Q: The target is an anti-sigma factor from an unclassified Bosea.

Target sequence: MTGSARDTLLARDLLSAHLRSLQQESPIQVASSDAHTVKPWFAGKVDFSPEVRDLAAQGYPLLGGRLDTIAGRRVGVLVYKRRLHLINVFAWASDAPDTAPALTKRNGYNLLSWTRGGVVYTAVSDLDGDELKQLSQML

Starting binder, the first reference: PPPRYSLLLLRVLLPIDEAELRQIRERLAAGDLSPRERAEDEKLERELEAAIARTRQQIAEQQ

This is the structural model for those sequences.
């Protein structure tokens, strides 16, 4: 079951990147001062166009975006906030078909993965899993 | 201890936290919260006040 072993290693890498971002001076490299700043900032830096929406009116303000490395590949990251929780939404291009969100729990953190429009998203946070699912439905 | 944040992050966080604090204070003033909801909002109010104060302090230190 190579998919399951790869998923386990991927989850470890995503969680490690999330935890590392909490200890740094900033989890963002581009600020979400307006929504059209973050999406075009990714142009030329990643090989896909992530869905970028400021969801502040729904209680999930977008802080900004950054680049990161997951399993040796460059990925985009959208950084949201819910109450006092930071949410990293890792995003990369994929040939996989669209999937419903799938939740995994690891070391007190929730990892929620879905594929939509040729992009894999994984939201990582210590936020409640149902609230992470709400975010995924609004992106 | 929480990290020393960059000006980039601090300038994004401050208006977000201030807006949320304003909304919490409006809910508390409206008077239609259950005792549990009120206690939760009062706790979040205190936490946001502390976070805003720290954010303002860090901005001042970096200018």

A: The effect of every mutation is inferred from structure prediction, so structures and outcomes alike are computed rather than measured.

Q: What does Y5I+L9I+V12L do to the binder?

A: It is predicted to be deleterious. In the reference, loop residue Y5 touches target E25, while on the first helix L9 lies against target S26, P27 and I28, and V12 against A31 and L63. The mutant has no reliable placement, and no single mutation can be blamed.

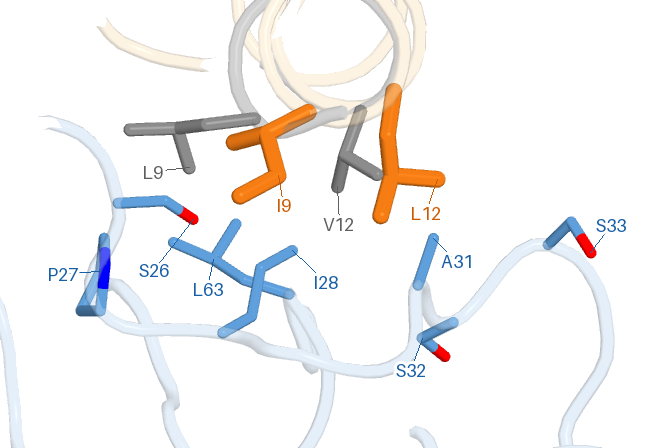
L9I and V12L on the reference pose near target P27, I28, A31 and L63, with old side chains gray, new ones orange and target residues blue. Only one of the repeated predictions is pictured each time, with dashes for its possible hydrogen bonds; the description keeps to bonds found in a majority of the models.

Q: And S6R?

A: Computed binding goes down. The backbone of binder S6 hydrogen-bonds to that of target E25. Arginine might seem a good partner for glutamate, but the complex becomes uncertain, perhaps because a long side chain fits poorly where two backbones meet.

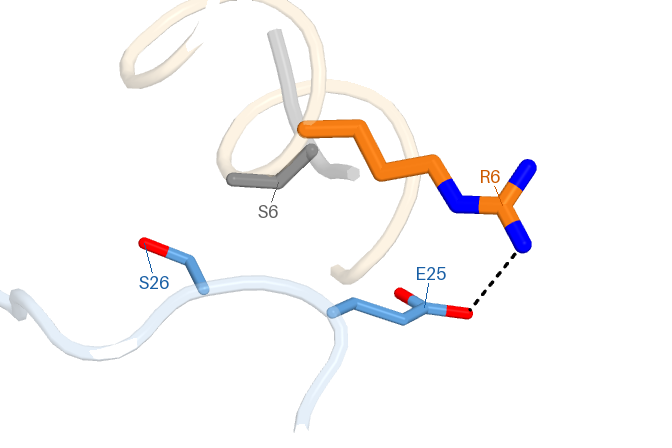
S6R beside target E25 and S26.

Q: What about L9I alone?

A: It is predicted to be beneficial and becomes the reference. Isoleucine keeps leucine's contacts with target S26, P27 and I28, while binder L8 loses target A31. The contacts do not explain the gain, but the earlier triple mutant's loss evidently involves Y5I or V12L.

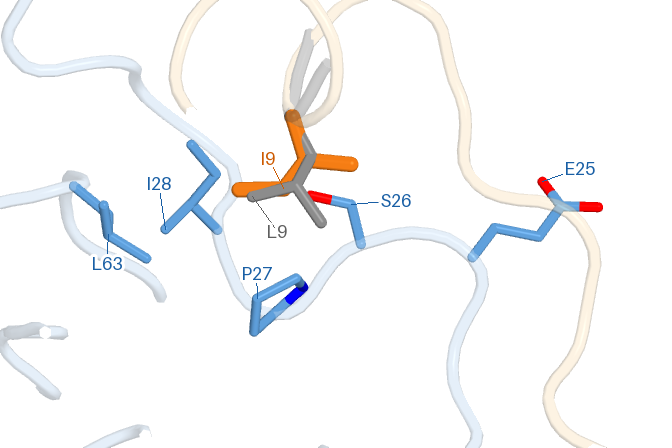
L9I beside target S26, P27 and I28.

Q: How does P2L+S6L fare?

A: Computed binding falls sharply. Binder P2 has no lasting contact to lose, whereas S6 carries the backbone bond to target E25. Bulk at position 6 is a plausible cause, but the mutations are not separated and the mutant's position is unresolved.

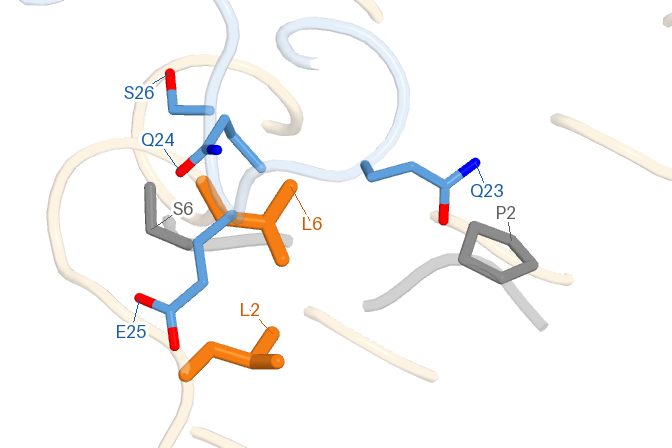
P2L and S6L on the reference pose near target Q23 to S26.

Q: What happens with I16S?

A: The prediction is strongly deleterious. I16, on the binder's first helix, rests against target P61. Serine offers that ring much less nonpolar surface, which may be why no dependable complex emerges.

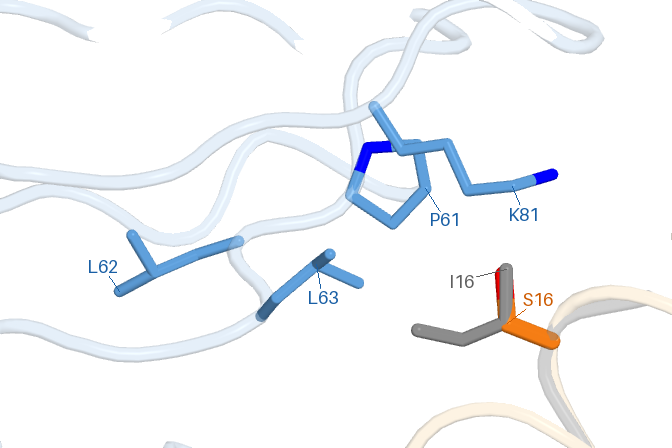
I16S on the reference pose near target P61, L63 and K81.

Q: And I16D?

A: Computed binding again drops steeply, with no trustworthy placement. Target K81 is nearby, but any attraction to it apparently fails to compensate for replacing a hydrophobic contact at P61 with a charge.

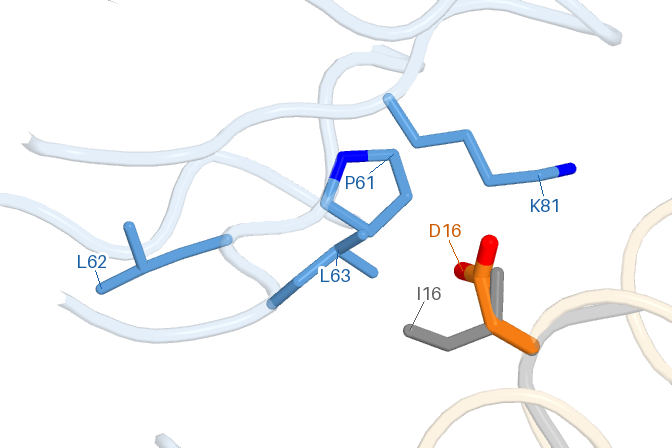
I16D on the reference pose near target P61, L63 and K81.

Q: What does S6R+I16E give?

A: A deleterious prediction. The binder adopts a different pose, in which R6 lacks the backbone bond to target E25. E16 leaves target P61 for R106 and N107, hydrogen-bonding to the latter's backbone. New contacts elsewhere need not make up for the original ones.

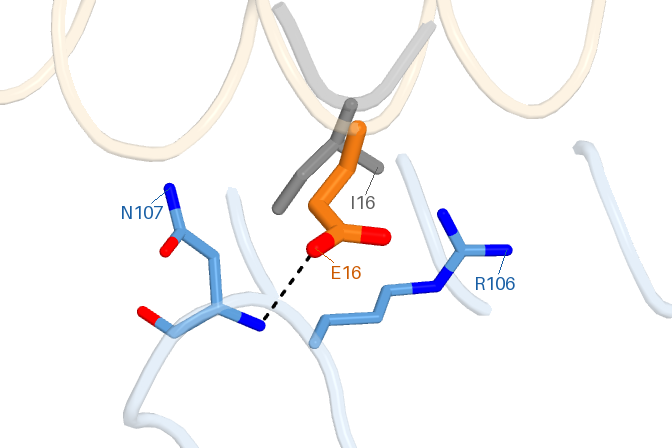
I16E near target R106 and N107, with the old binder laid onto the new pose.

Q: What about I9F+V12P+I16S?

A: Computed binding rises greatly, and this becomes the reference. F9 keeps target S26, P27 and I28 and also reaches L63 and L86. P12 touches target A31 but not L63, and S16 still meets P61. Binder E20 gains a salt bridge to target K81, while binder L13 loses L63.

The aromatic ring may anchor the helix by joining a target loop to hydrophobic strand residues, though no mutant isolates it. I16S alone is strongly deleterious in the predictions, so its effect seems to depend on its neighbors.

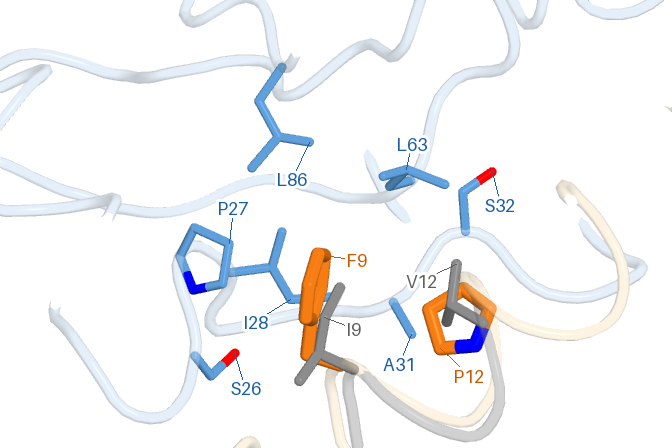
I9F and V12P near target P27, I28, A31, L63 and L86.

Q: How does P1H+Y5R compare?

A: It is predicted to be highly deleterious. Binder P1 only grazes target Q23, and Y5 lies against E25. Arginine could in principle pair with that glutamate, but no convincing complex forms. Losing the tyrosine ring may matter, though P1H could contribute.

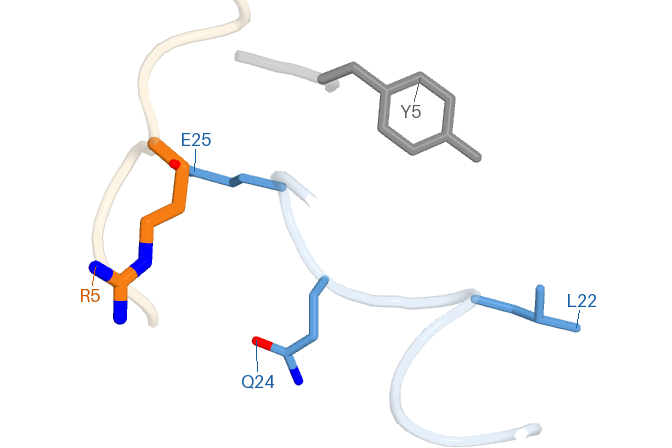
Y5R on the reference pose near target L22, Q24 and E25.

Q: And L13F+L48E?

A: Computed binding goes far down, leaving the placement uncertain. Binder L13 lies along target K81, and L48, on the second helix, touches target L84. Phenylalanine may crowd the first site, and glutamate is a poor partner for leucine, so either could be responsible.

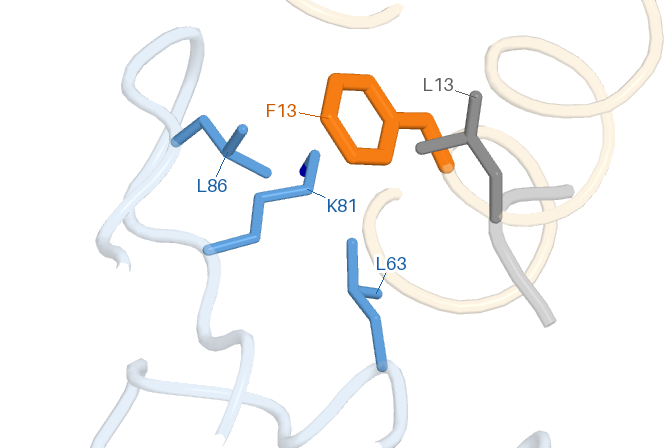
L13F near target L63, K81 and L86.

Q: What does Q23E do on the binder?

A: It is predicted to be neutral and is not kept. Neither glutamine nor glutamate at this first-helix position makes a persistent target contact, which fits the lack of effect.

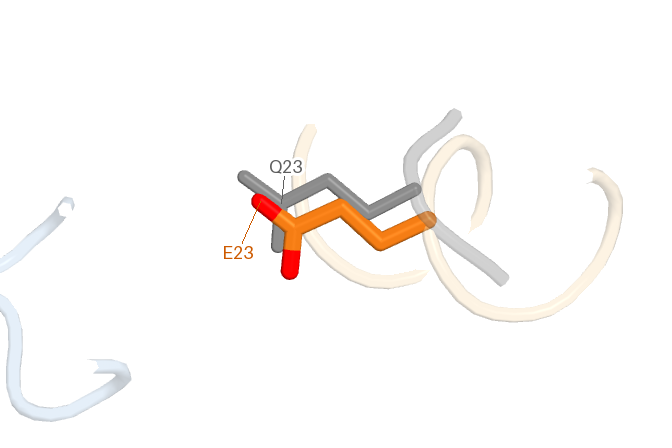
Binder Q23E, with no target residue close enough to draw.

Q: What about L8Y+L44P?

A: Computed binding declines. Binder Y8 keeps leucine's contacts with target I28 and Q29, adds V30 and A31, and hydrogen-bonds to the A31 backbone. Binder E20 also bonds to the backbone of target R83.

However, position 44 keeps target R83 but loses L84, binder F9 loses L86, and P12 loses A31. Proline may distort the second helix, or tyrosine may shift the first, outweighing the added contacts.

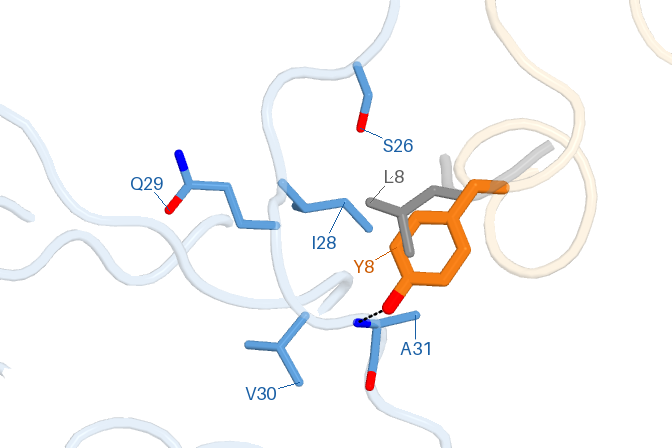
L8Y beside target I28, Q29, V30 and A31.

Q: How does S6H fare?

A: The prediction is deleterious. Histidine preserves the backbone bond to target E25 and adds contact with that residue, so the contacts do not account for the loss. As with arginine, a larger side chain may suit this loop less well.

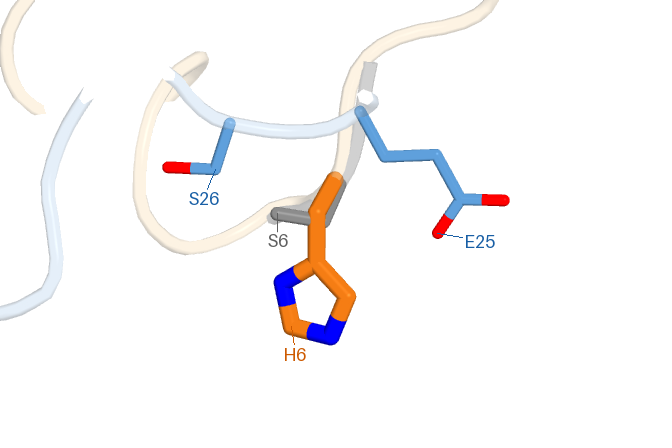
S6H beside target E25 and S26.

Q: And E20M?

A: Computed binding holds about level, and the reference stays. The binder trades its glutamate's salt bridge to target K81 and contact with R83 for a methionine contact with G59. This bridge seems dispensable, perhaps because binder D17 also pairs with K81.

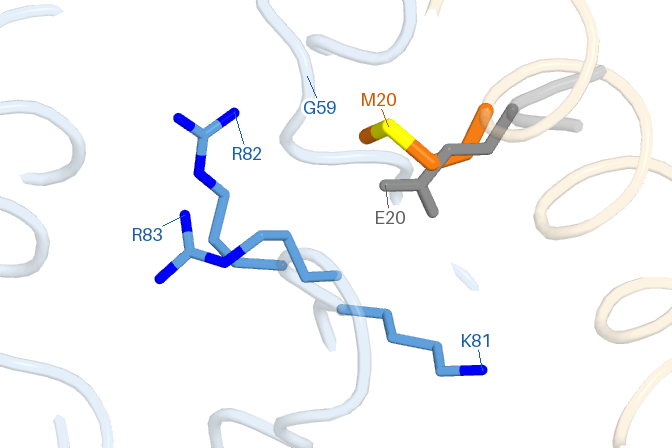
E20M near target G59, K81 and R83.

Q: What happens with Y5L?

A: It is predicted to be strongly deleterious. Leucine still touches target E25, and binder S6 gains contact there too, so the contacts offer little explanation. Tyrosine's ring or hydroxyl may support the loop in a way leucine cannot.

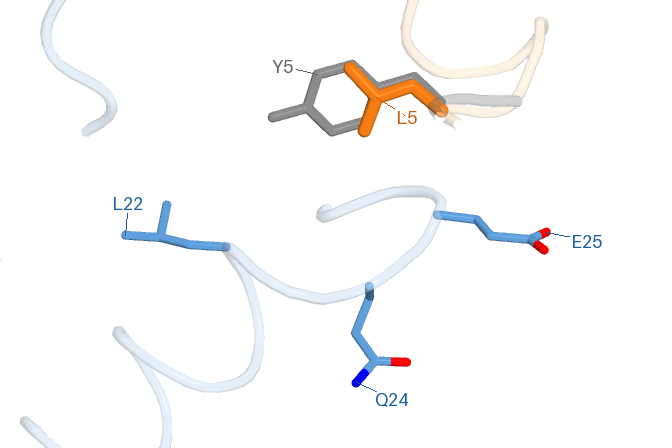
Y5L near target L22, Q24 and E25.

Q: What does Q23E+T55S do?

A: Computed binding goes up, making this the reference. Neither binder position has a lasting target contact before or after, although close contact with target E25 passes from binder Y5 to S6. Since Q23E alone is predicted to be neutral, the gain points to T55S on the second helix, or to the pair, presumably acting indirectly.

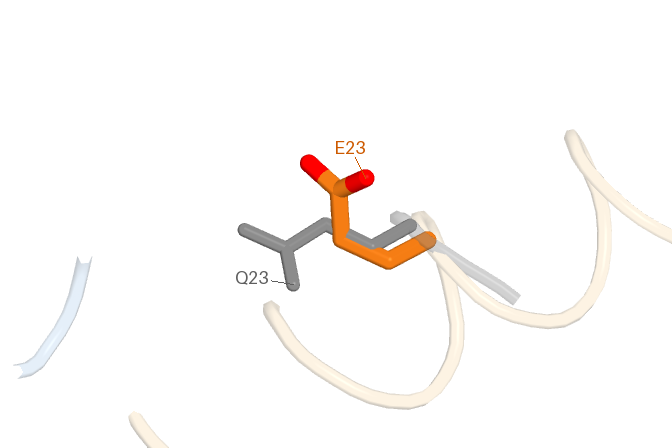
Binder Q23E, with no target residue within drawing distance.

Q: And P3L+L44N?

A: This pair is predicted to be deleterious. Binder P3 nestles against target L22, Q23 and Q24, contacts that leucine gives up, though binder P2 picks up Q24. Polar N44 only brushes target R83 and loses L84. Two patches erode together, so their shares are unknown.

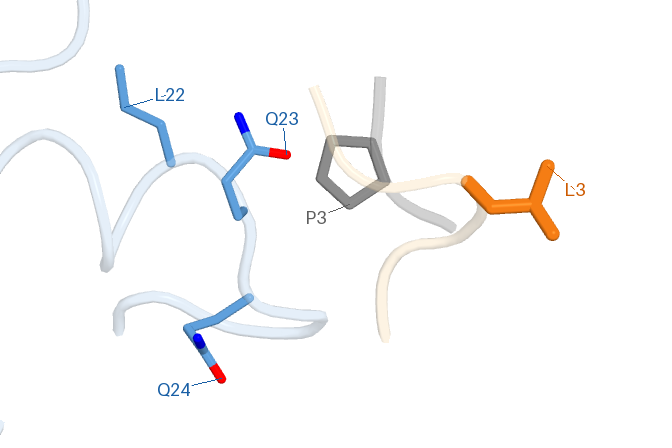
P3L near target L22, Q23 and Q24.

Q: What about S6D+P12V+E47D?

A: Computed binding falls a long way. D6 keeps the backbone bond but puts a negative charge beside target E25. V12 adds target S32 to A31 and L63, both of which P12 touches in this reference, and D47 still meets L84. Binder Y5 regains target E25, while F9 loses L86. Charge repulsion and a less well seated phenylalanine are both plausible causes.

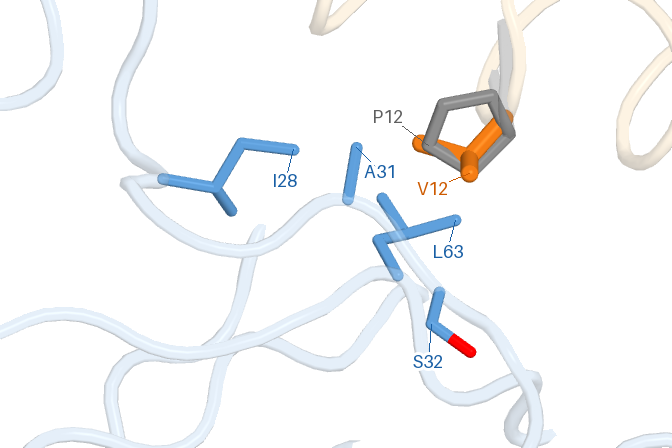
P12V near target I28, A31, S32 and L63.

Q: How does E20D compare?

A: The prediction is neutral, so the reference stays. The shorter aspartate keeps the salt bridge to target K81 but loses contact with R83, again suggesting a tolerant position.

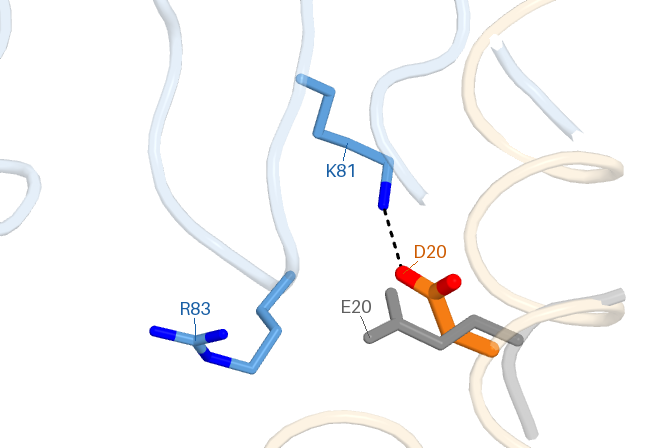
E20D near target K81 and R83.

Q: Which design is best overall?

A: The one carrying L9F+V12P+I16S+Q23E+T55S relative to the start. Its computed binding is far higher, and its interface is confidently predicted.

Final sequence: PPPRYSLLFLRPLLPSDEAELREIRERLAAGDLSPRERAEDEKLERELEAAIARSRQQIAEQQ

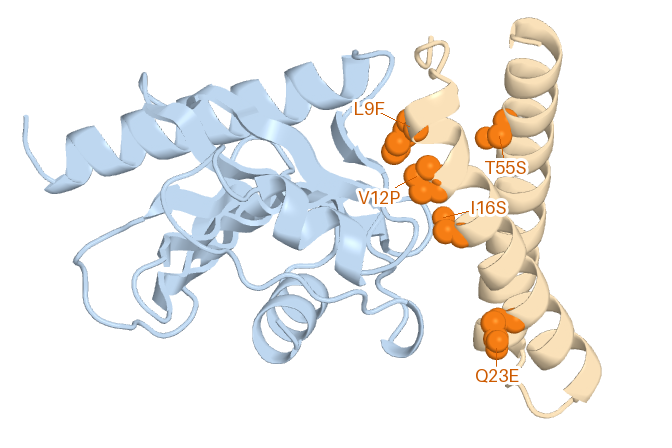
The final complex, with the target pale blue, the binder pale orange and side chains that differ from the start as orange spheres.

Q: What does this target want from a binder?

A: The predictions favor a hydrophobic center on the first helix: F9 spanning target S26 to I28, L63 and L86, flanked by L8 against I28 and Q29, and P12 against A31 and L63. They favor S16 beside target P61 only in company with F9 and P12. Binder L13 and acidic D17 engage target K81, while position 20 tolerates glutamate, aspartate or methionine.

In the binder's opening loop, the predictions favor P3 against target L22 to Q24, tyrosine at 5, and a small, uncharged serine at 6, whose backbone bonds to target E25. On the second helix, L44, E47 and L48 surround target L84.

They disfavor bulk or charge at binder position 6, replacing Y5, and an acid at 16. Proline or polar residues in place of L44 or L48 also look unfavorable, though that evidence comes only from combined mutations.